User: The surface this antibody Fv covers is an arginine-rich stretch of helices and loops on a Marinobacter IS200 family transposase.

Target: MPRTQRFCPAGIPQHIVQRGNNRQVIFRGNSDQAFYTNLMKNYAEEHRVSLHAWVLMDNHVHFLATPETDKSISLFMQAIGRRYVRYFNRRYDRTGSLWEGRFPLCQPSCPVGGFA

Starting Fv: VH: EVQLQESGPSLVKPSQTLSLTCSVTGDSITDNLWSWIRKFPGNKLEYMGYIIDNDYIAYHPSLKSRISITRDTSKNQHYLQLSSVTTEDTATYYCANNFPKYWGEGTLVTVSA VL: DIVLTQSPATLSVTPGDSVSLSCRASQSVGSNLHWYQQKSHESPRLLIKYVSKLDSGIPSRFSGSGSGTDFTLSINSVETEDFGMYFCQQDSTPHFTFGGGTKLEIK

Folding the sequences together gives this model.
Amino acid sequence: MPRTQRFCPAGIPQHIVQRGNNRQVIFRGNSDQAFYTNLMKNYAEEHRVSLHAWVLMDNHVHFLATPETDKSISLFMQAIGRRYVRYFNRRYDRTGSLWEGRFPLCQPSCPVGGFA
Amino acid sequence: EVQLQESGPSLVKPSQTLSLTCSVTGDSITDNLWSWIRKFPGNKLEYMGYIIDNDYIAYHPSLKSRISITRDTSKNQHYLQLSSVTTEDTATYYCANNFPKYWGEGTLVTVSA
Amino acid sequence: DIVLTQSPATLSVTPGDSVSLSCRASQSVGSNLHWYQQKSHESPRLLIKYVSKLDSGIPSRFSGSGSGTDFTLSINSVETEDFGMYFCQQDSTPHFTFGGGTKLEIK
């Protein structure tokens, strides 16, 4: 598994997108979004990420977030992605991965970071 | 293979706290959604609430001031507490897993003076 | 709250009849709609999950359809063991809710 990361510099707001594999649905209802939001709160605090805005879509998520460290966003997205997959798989009798790609992609851009 | 069993008192007086235990065998209670559901006289079902992991909990809004759902992973059990009961809380109480597929046998709790 | 309205409240039929039970949601539940059967003195039994997927061991005479707010449970050629209560349930939006139930009884 490659470990190369895009640079997400501390203190610089980023626009982050994470998608389901083959555009599959990652939230089948508001209860899944409620659990994901709880994970967002907990892992943002743990990994020192300031969440400014987010949108939870049926098959992808968007964040506007500022990392406190150069690794904060990568650790946050990795943690939430793994935990949510366990929940989703248990709830919907699935196995395997849910997310497109092995880890979230971060790209700085002004004034909105990230890419689709 | 997954089995759930409710235990607790069958008779509770008004204003007391109803406490029930759900014992789970055949699956771990971690990483799962675990629920309490009750059936009133007249065949009406109410989803009382559920717990996921340690701390994510959702309750029926009308019960929020009186209900607590908790768990003990070392015993593979989860618990219902309902405070300040009235005769309107007389029901058959079920524990259940996600969505739910597996249900306990149910326990009738009567609230009576 | 998402209110699930089941109709009819009671349905009287003769074994061999084919029937349809309705569940209407006050707002969309997508495909997070499940159907349960409950016979006297038993726990509820999952029949159909996610609108139309039969649970393991459920006879093929049961089927489900619908989307969004309008859902139907169909029983093709009712058998004597099918009499009892039927509930729809949504797990799209917390708190989760059940319908009021339909009683299927012998005519």

How does it sit?

Model: The heavy chain lies along the helices, from A34 to Y92, while the light chain meets R28 to S31 and R91 to D93. H: and L: mark antibody residues, numbered sequentially along each chain; unprefixed residues are the target's. All structures and binding effects here are computed, not measured.

User: Would H:I52->L with L:S92->F weaken predicted binding?

Model: No, it comes out stronger, and this variant becomes the parent. H:L52 rests against F35 and Y87, as isoleucine did. In CDR-L3, L:F92 keeps serine's backbone hydrogen bonds to N30 and S31 and adds contact with R28, G29 and N30. That extra coverage may help, though the mutations' effects can't be separated.

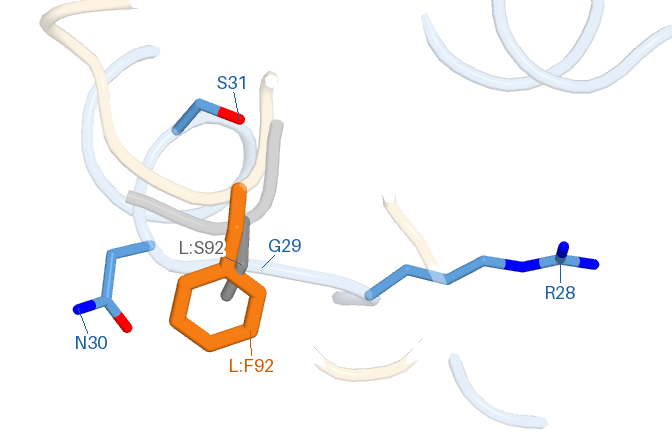
L:S92->F beside R28 to S31, with the old side chain gray, the new one orange and target residues blue. Here and below, any dashes link polar atoms that lie close in one sampled model; a bond that most other predictions lack is treated as absent in the text.

User: Tighter or looser in the model after L:N32->M, L:F92->I and L:P94->Q?

Model: Much looser in the model. Methionine trades a hydrogen bond to Y92 for contact with R28 and Y92. Isoleucine keeps only the backbone bond to N30, and glutamine loses proline's fit against N30, S31 and A34. CDR-L3's grip seems to suffer.

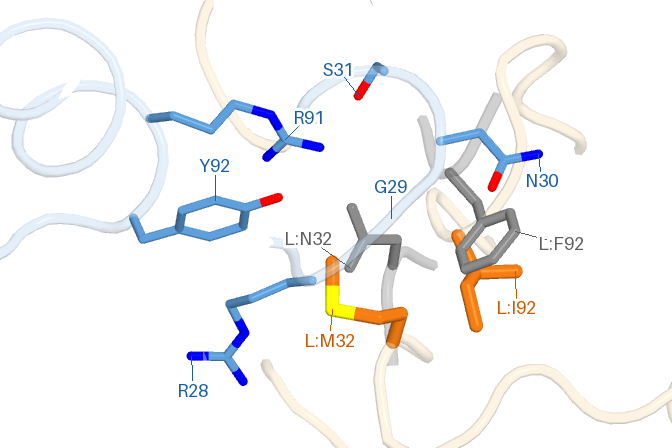
L:F92->I and L:N32->M with R28 to S31, R91 and Y92.

User: True or false: L:G30->R boosts predicted affinity.

Model: True, predicted affinity rises, making this the parent. The CDR-L1 glycine had no lasting contact, whereas arginine reaches D58 for a salt bridge, apparently outweighing L:F92's lost contact with R28.

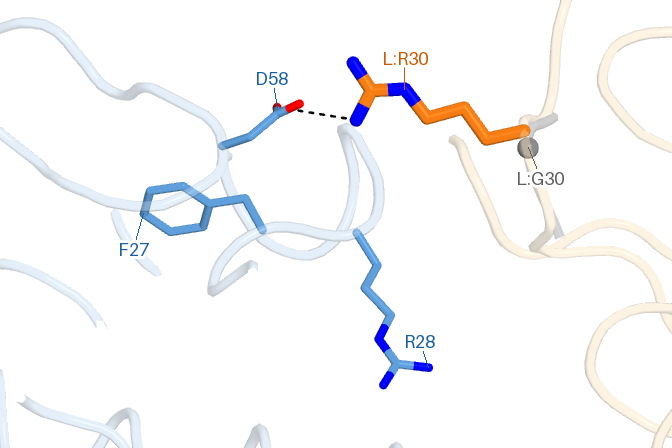
L:G30->R with F27, R28 and D58.

User: If the parent acquires H:N32->D, which way does predicted binding move?

Model: Probably nowhere, so the parent stays. The CDR-H1 asparagine only grazes R90, while aspartate forms a salt bridge with it. Perhaps the cost of shedding water offsets the attraction.

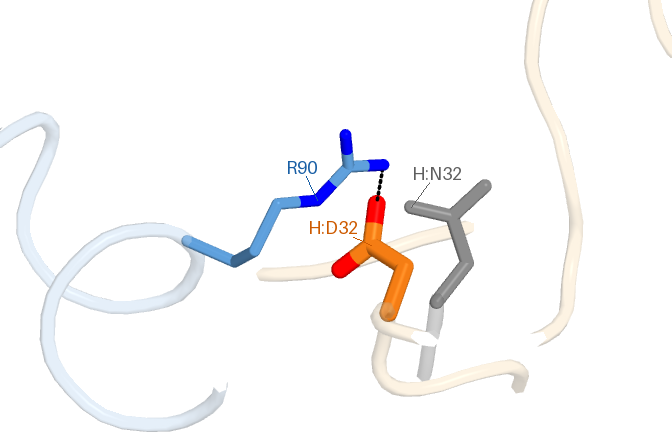
H:N32->D beside R90.

User: Might H:N98->Y make a weaker predicted binder?

Model: Yes, it is predicted to be weaker. This CDR-H3 position goes from brushing R90 to leaning on R91, while L:D91 loses its close packing with R91. The ring may intrude on that pairing.

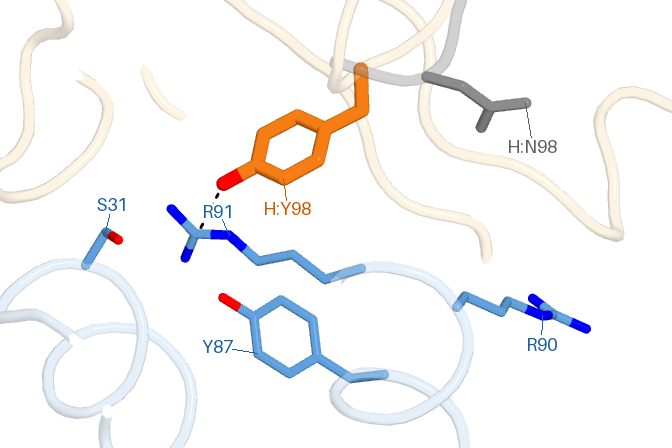
H:N98->Y with S31, Y87, R90 and R91.

User: Is the modelled complex tighter or looser with L:R30->N, L:Y50->F and L:T93->V?

Model: Far looser, by prediction. The D58 salt bridge goes. Phenylalanine in CDR-L2 still touches Y92 but lacks the hydroxyl for bonding to R91's backbone. Valine, like threonine, makes little contact. The lost polar links are plausible causes.

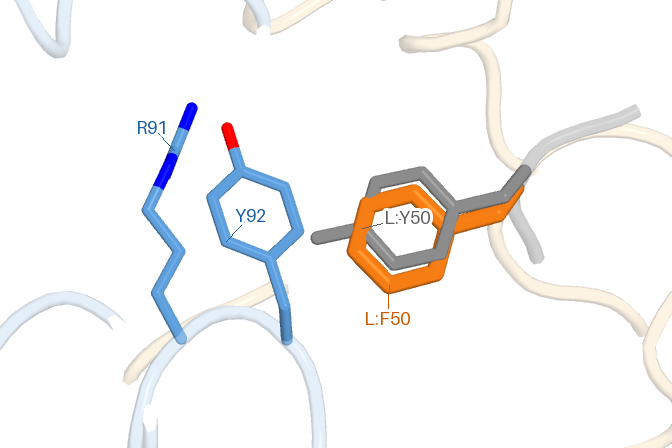
L:Y50->F beside R91 and Y92.

User: True or false: H:D31->S, L:F92->L and L:T93->N raise predicted affinity.

Model: False; predicted affinity drops sharply. Serine touches R86 and R90 but gives up the R86 salt bridge. Leucine loses the ring's contact with G29 and N30 and the backbone bonds to S31. Asparagine's new hydrogen bond to N30 evidently doesn't compensate.

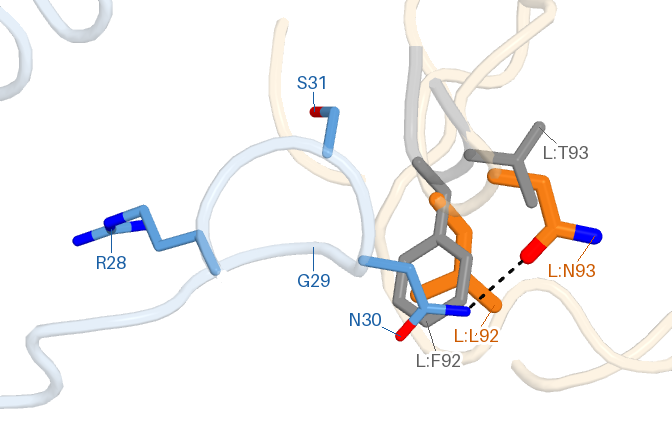
L:F92->L and L:T93->N with R28 to S31.

User: Suppose the parent gains H:N54->L. Where does modelled binding go?

Model: It stays about level in the model, and the parent stands. This CDR-H2 position exchanges contact with F35 for N42 and Y43, seemingly an even trade.

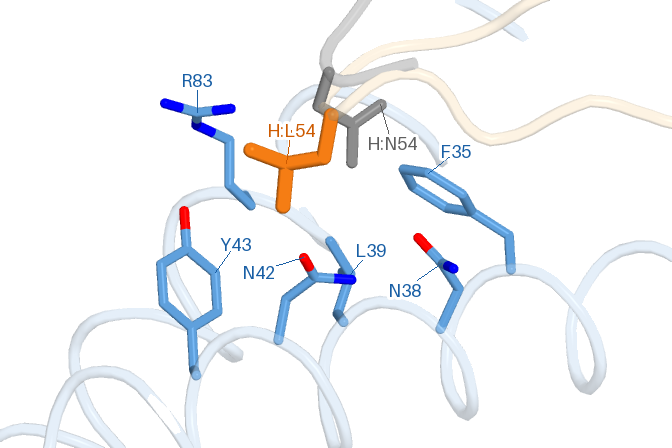
H:N54->L among F35, N38, N42 and Y43.

User: Do H:N32->S, L:Y50->V and L:F92->L weaken predicted binding?

Model: Yes, the prediction is much weaker. Serine gains a hydrogen bond to R90, but valine abandons R91 and Y92 for R28, and leucine again keeps only the N30 backbone bond. The antibody also settles differently, with H:L52 leaving Y87 and H:Y56 leaving F35 and N38.

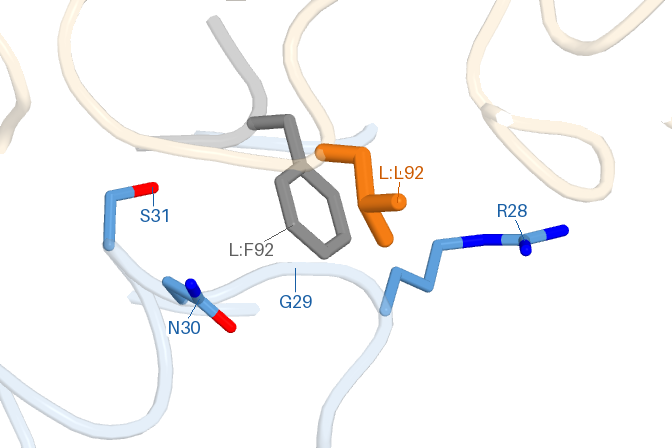
L:F92->L near R28 to S31.

User: And L:F92->L alone: tighter or looser in the model?

Model: Much looser in the model, so this mutation suffices for a large loss. Contact with G29 and N30 and the S31 bonds disappear, as do the more distant links from L:K49 to D93 and L:Y50 to R91. The flat ring may seat the light chain in a way that branched side chains cannot.

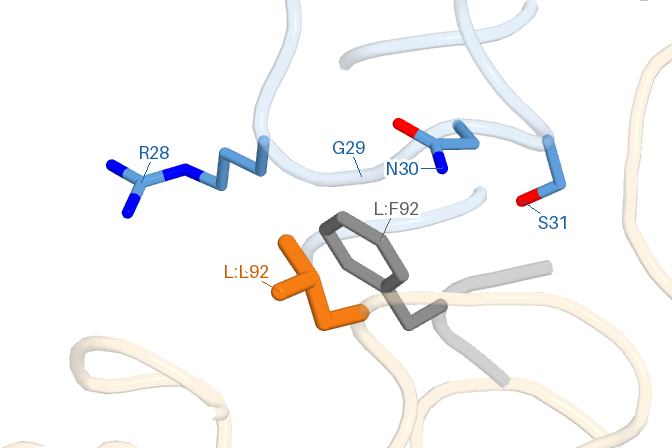
L:F92->L on its own, with R28 to S31.

User: True or false: L:N32->Y with L:D91->E improves predicted affinity.

Model: False; predicted affinity falls steeply. In the parent, L:N32 skims R28, R91 and Y92, while L:D91 forms a salt bridge with R91 and backbone-mediated bonds to S31 and R91. Larger residues may crowd this spot, but the variant's placement is too uncertain to describe contacts.

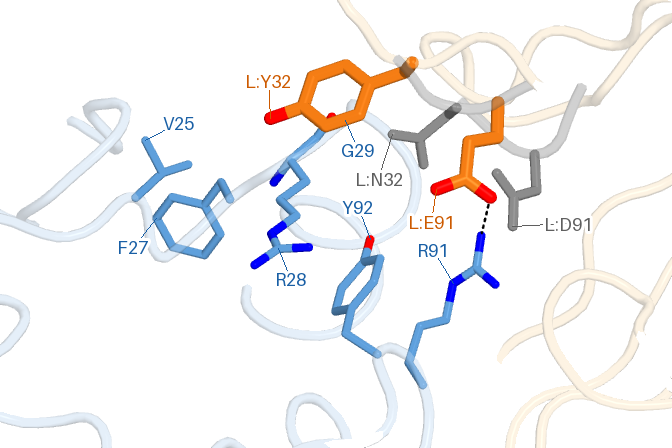
L:D91->E and L:N32->Y with F27, R28, R91 and Y92.

User: Which direction would H:D31->E take predicted binding?

Model: Probably neither, leaving the parent in place. Glutamate preserves the R86 salt bridge, suggesting that either acid's length fits.

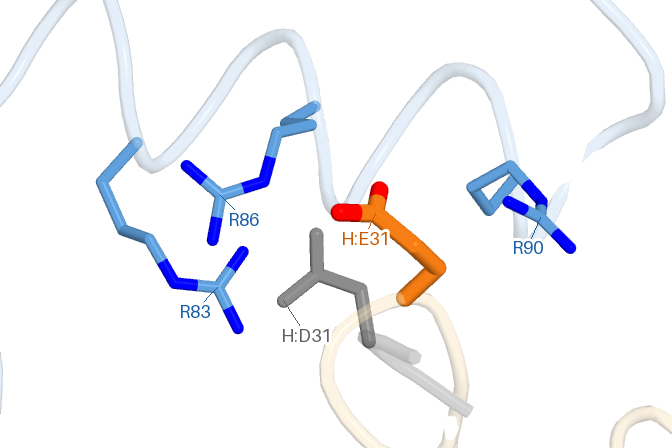
H:D31->E with R83, R86 and R90.

User: I wonder whether L:Y50->I with L:T93->I gives a weaker predicted binder.

Model: Yes, weaker in the prediction. L:I50 touches R28 instead of bonding to R91 and lying against Y92, while L:I93 remains marginal. L:F92 also loses a bond to S31, and L:D55 comes near the like-charged D93. Losing the tyrosine may matter, though it is never changed alone.

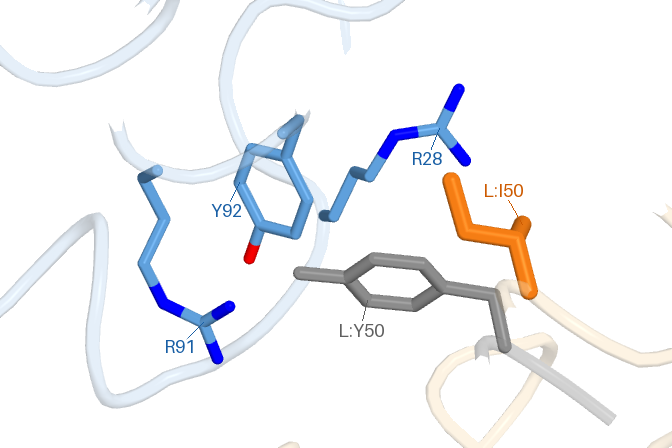
L:Y50->I with R28, R91 and Y92.

User: Tighter or looser predicted binding after L:F96->M?

Model: Looser, as modelled. The CDR-L3 phenylalanine lightly touches S31 and R91, and methionine just R91. Such faint contacts don't explain the decline.

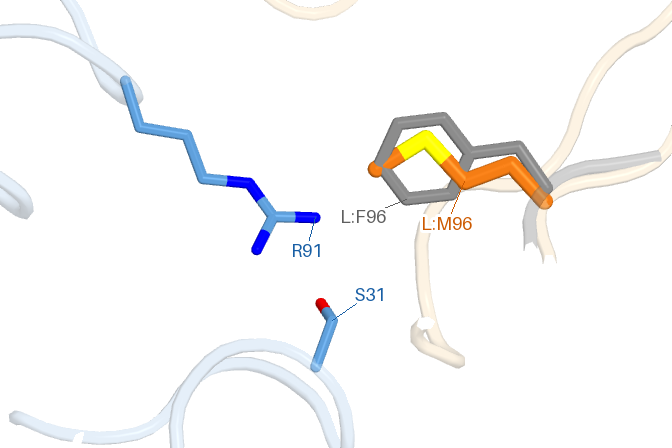
L:F96->M near S31 and R91.

User: True or false: H:W34->S, H:D55->R and L:H95->E increase predicted affinity.

Model: True, predicted affinity climbs, and this becomes the parent. None of the old residues has a persistent target contact. Of the new ones, only H:R55 in CDR-H2 does, lying against N42 with a backbone-mediated bond to N38. H:L52 also gains a backbone bond with R83. The arginine may contribute, but so may indirect effects of the others.

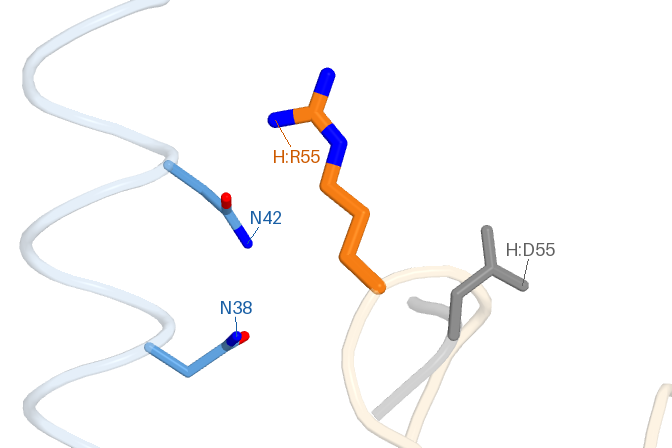
H:D55->R beside N38 and N42.

User: If the parent takes H:D53->N, L:F92->R and L:F96->Y, where does predicted binding head?

Model: Steeply downward, most likely. H:D53 and L:F96 have only light contacts in the parent, but L:F92 covers G29 and N30. Putting a positive charge near R28 in its place could be costly, though no reliable arrangement emerges to show new contacts.

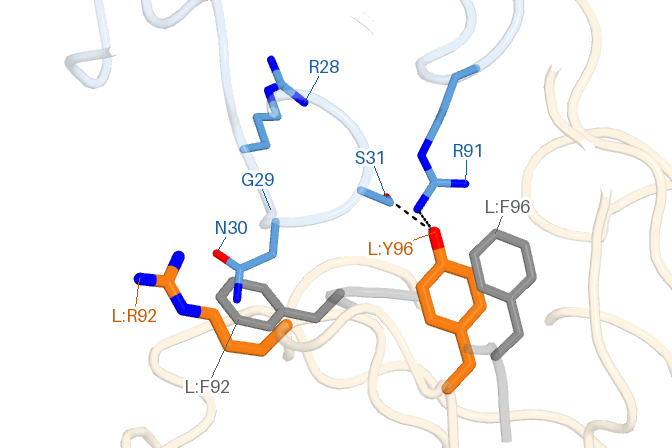
L:F92->R and L:F96->Y with R28 to S31 and R91.

User: Which design is best overall?

Model: The one carrying H:W34->S, H:I52->L, H:D55->R, L:G30->R, L:S92->F and L:H95->E. It is predicted to bind far better than the start, with a confidently modelled interface.

Final Fv: VH: EVQLQESGPSLVKPSQTLSLTCSVTGDSITDNLSSWIRKFPGNKLEYMGYILDNRYIAYHPSLKSRISITRDTSKNQHYLQLSSVTTEDTATYYCANNFPKYWGEGTLVTVSA VL: DIVLTQSPATLSVTPGDSVSLSCRASQSVRSNLHWYQQKSHESPRLLIKYVSKLDSGIPSRFSGSGSGTDFTLSINSVETEDFGMYFCQQDFTPEFTFGGGTKLEIK

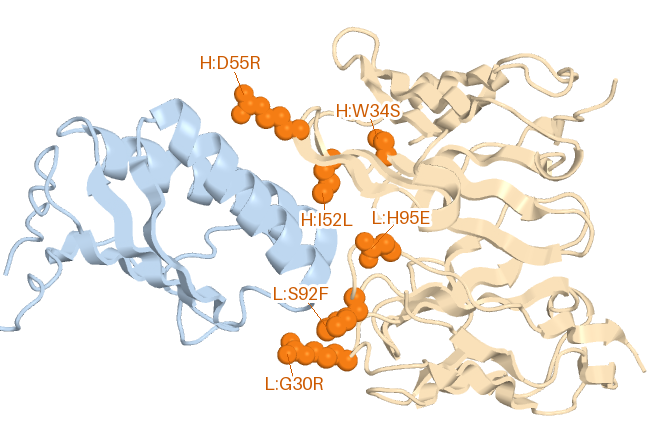
The final complex, with the target pale blue, the binder pale orange and side chains differing from the start as orange spheres.

User: What does this target want from a binder?

Model: The predictions favor phenylalanine at L:92, covering G29 and N30 while its backbone bonds to N30 and S31, and arginine at L:30 facing D58. The best design also meets the target's arginines with acids: H:D27 at R90, L:D91 at R91 and H:D31, where glutamate serves equally, at R86. L:K49 pairs with D93, and L:Y50 offers a ring to Y92 and a hydroxyl to R91's backbone. Along the helices, H:L52, H:Y56 and H:F99 supply hydrophobic and aromatic contact, with H:R55 reaching N38 and N42.

The predictions argue against leucine at L:92, tyrosine at H:98 and methionine at L:96. Less certainly, since these mutations come only in combinations, they disfavor other replacements for L:F92, removing L:Y50, and enlarging L:N32 and L:D91 together.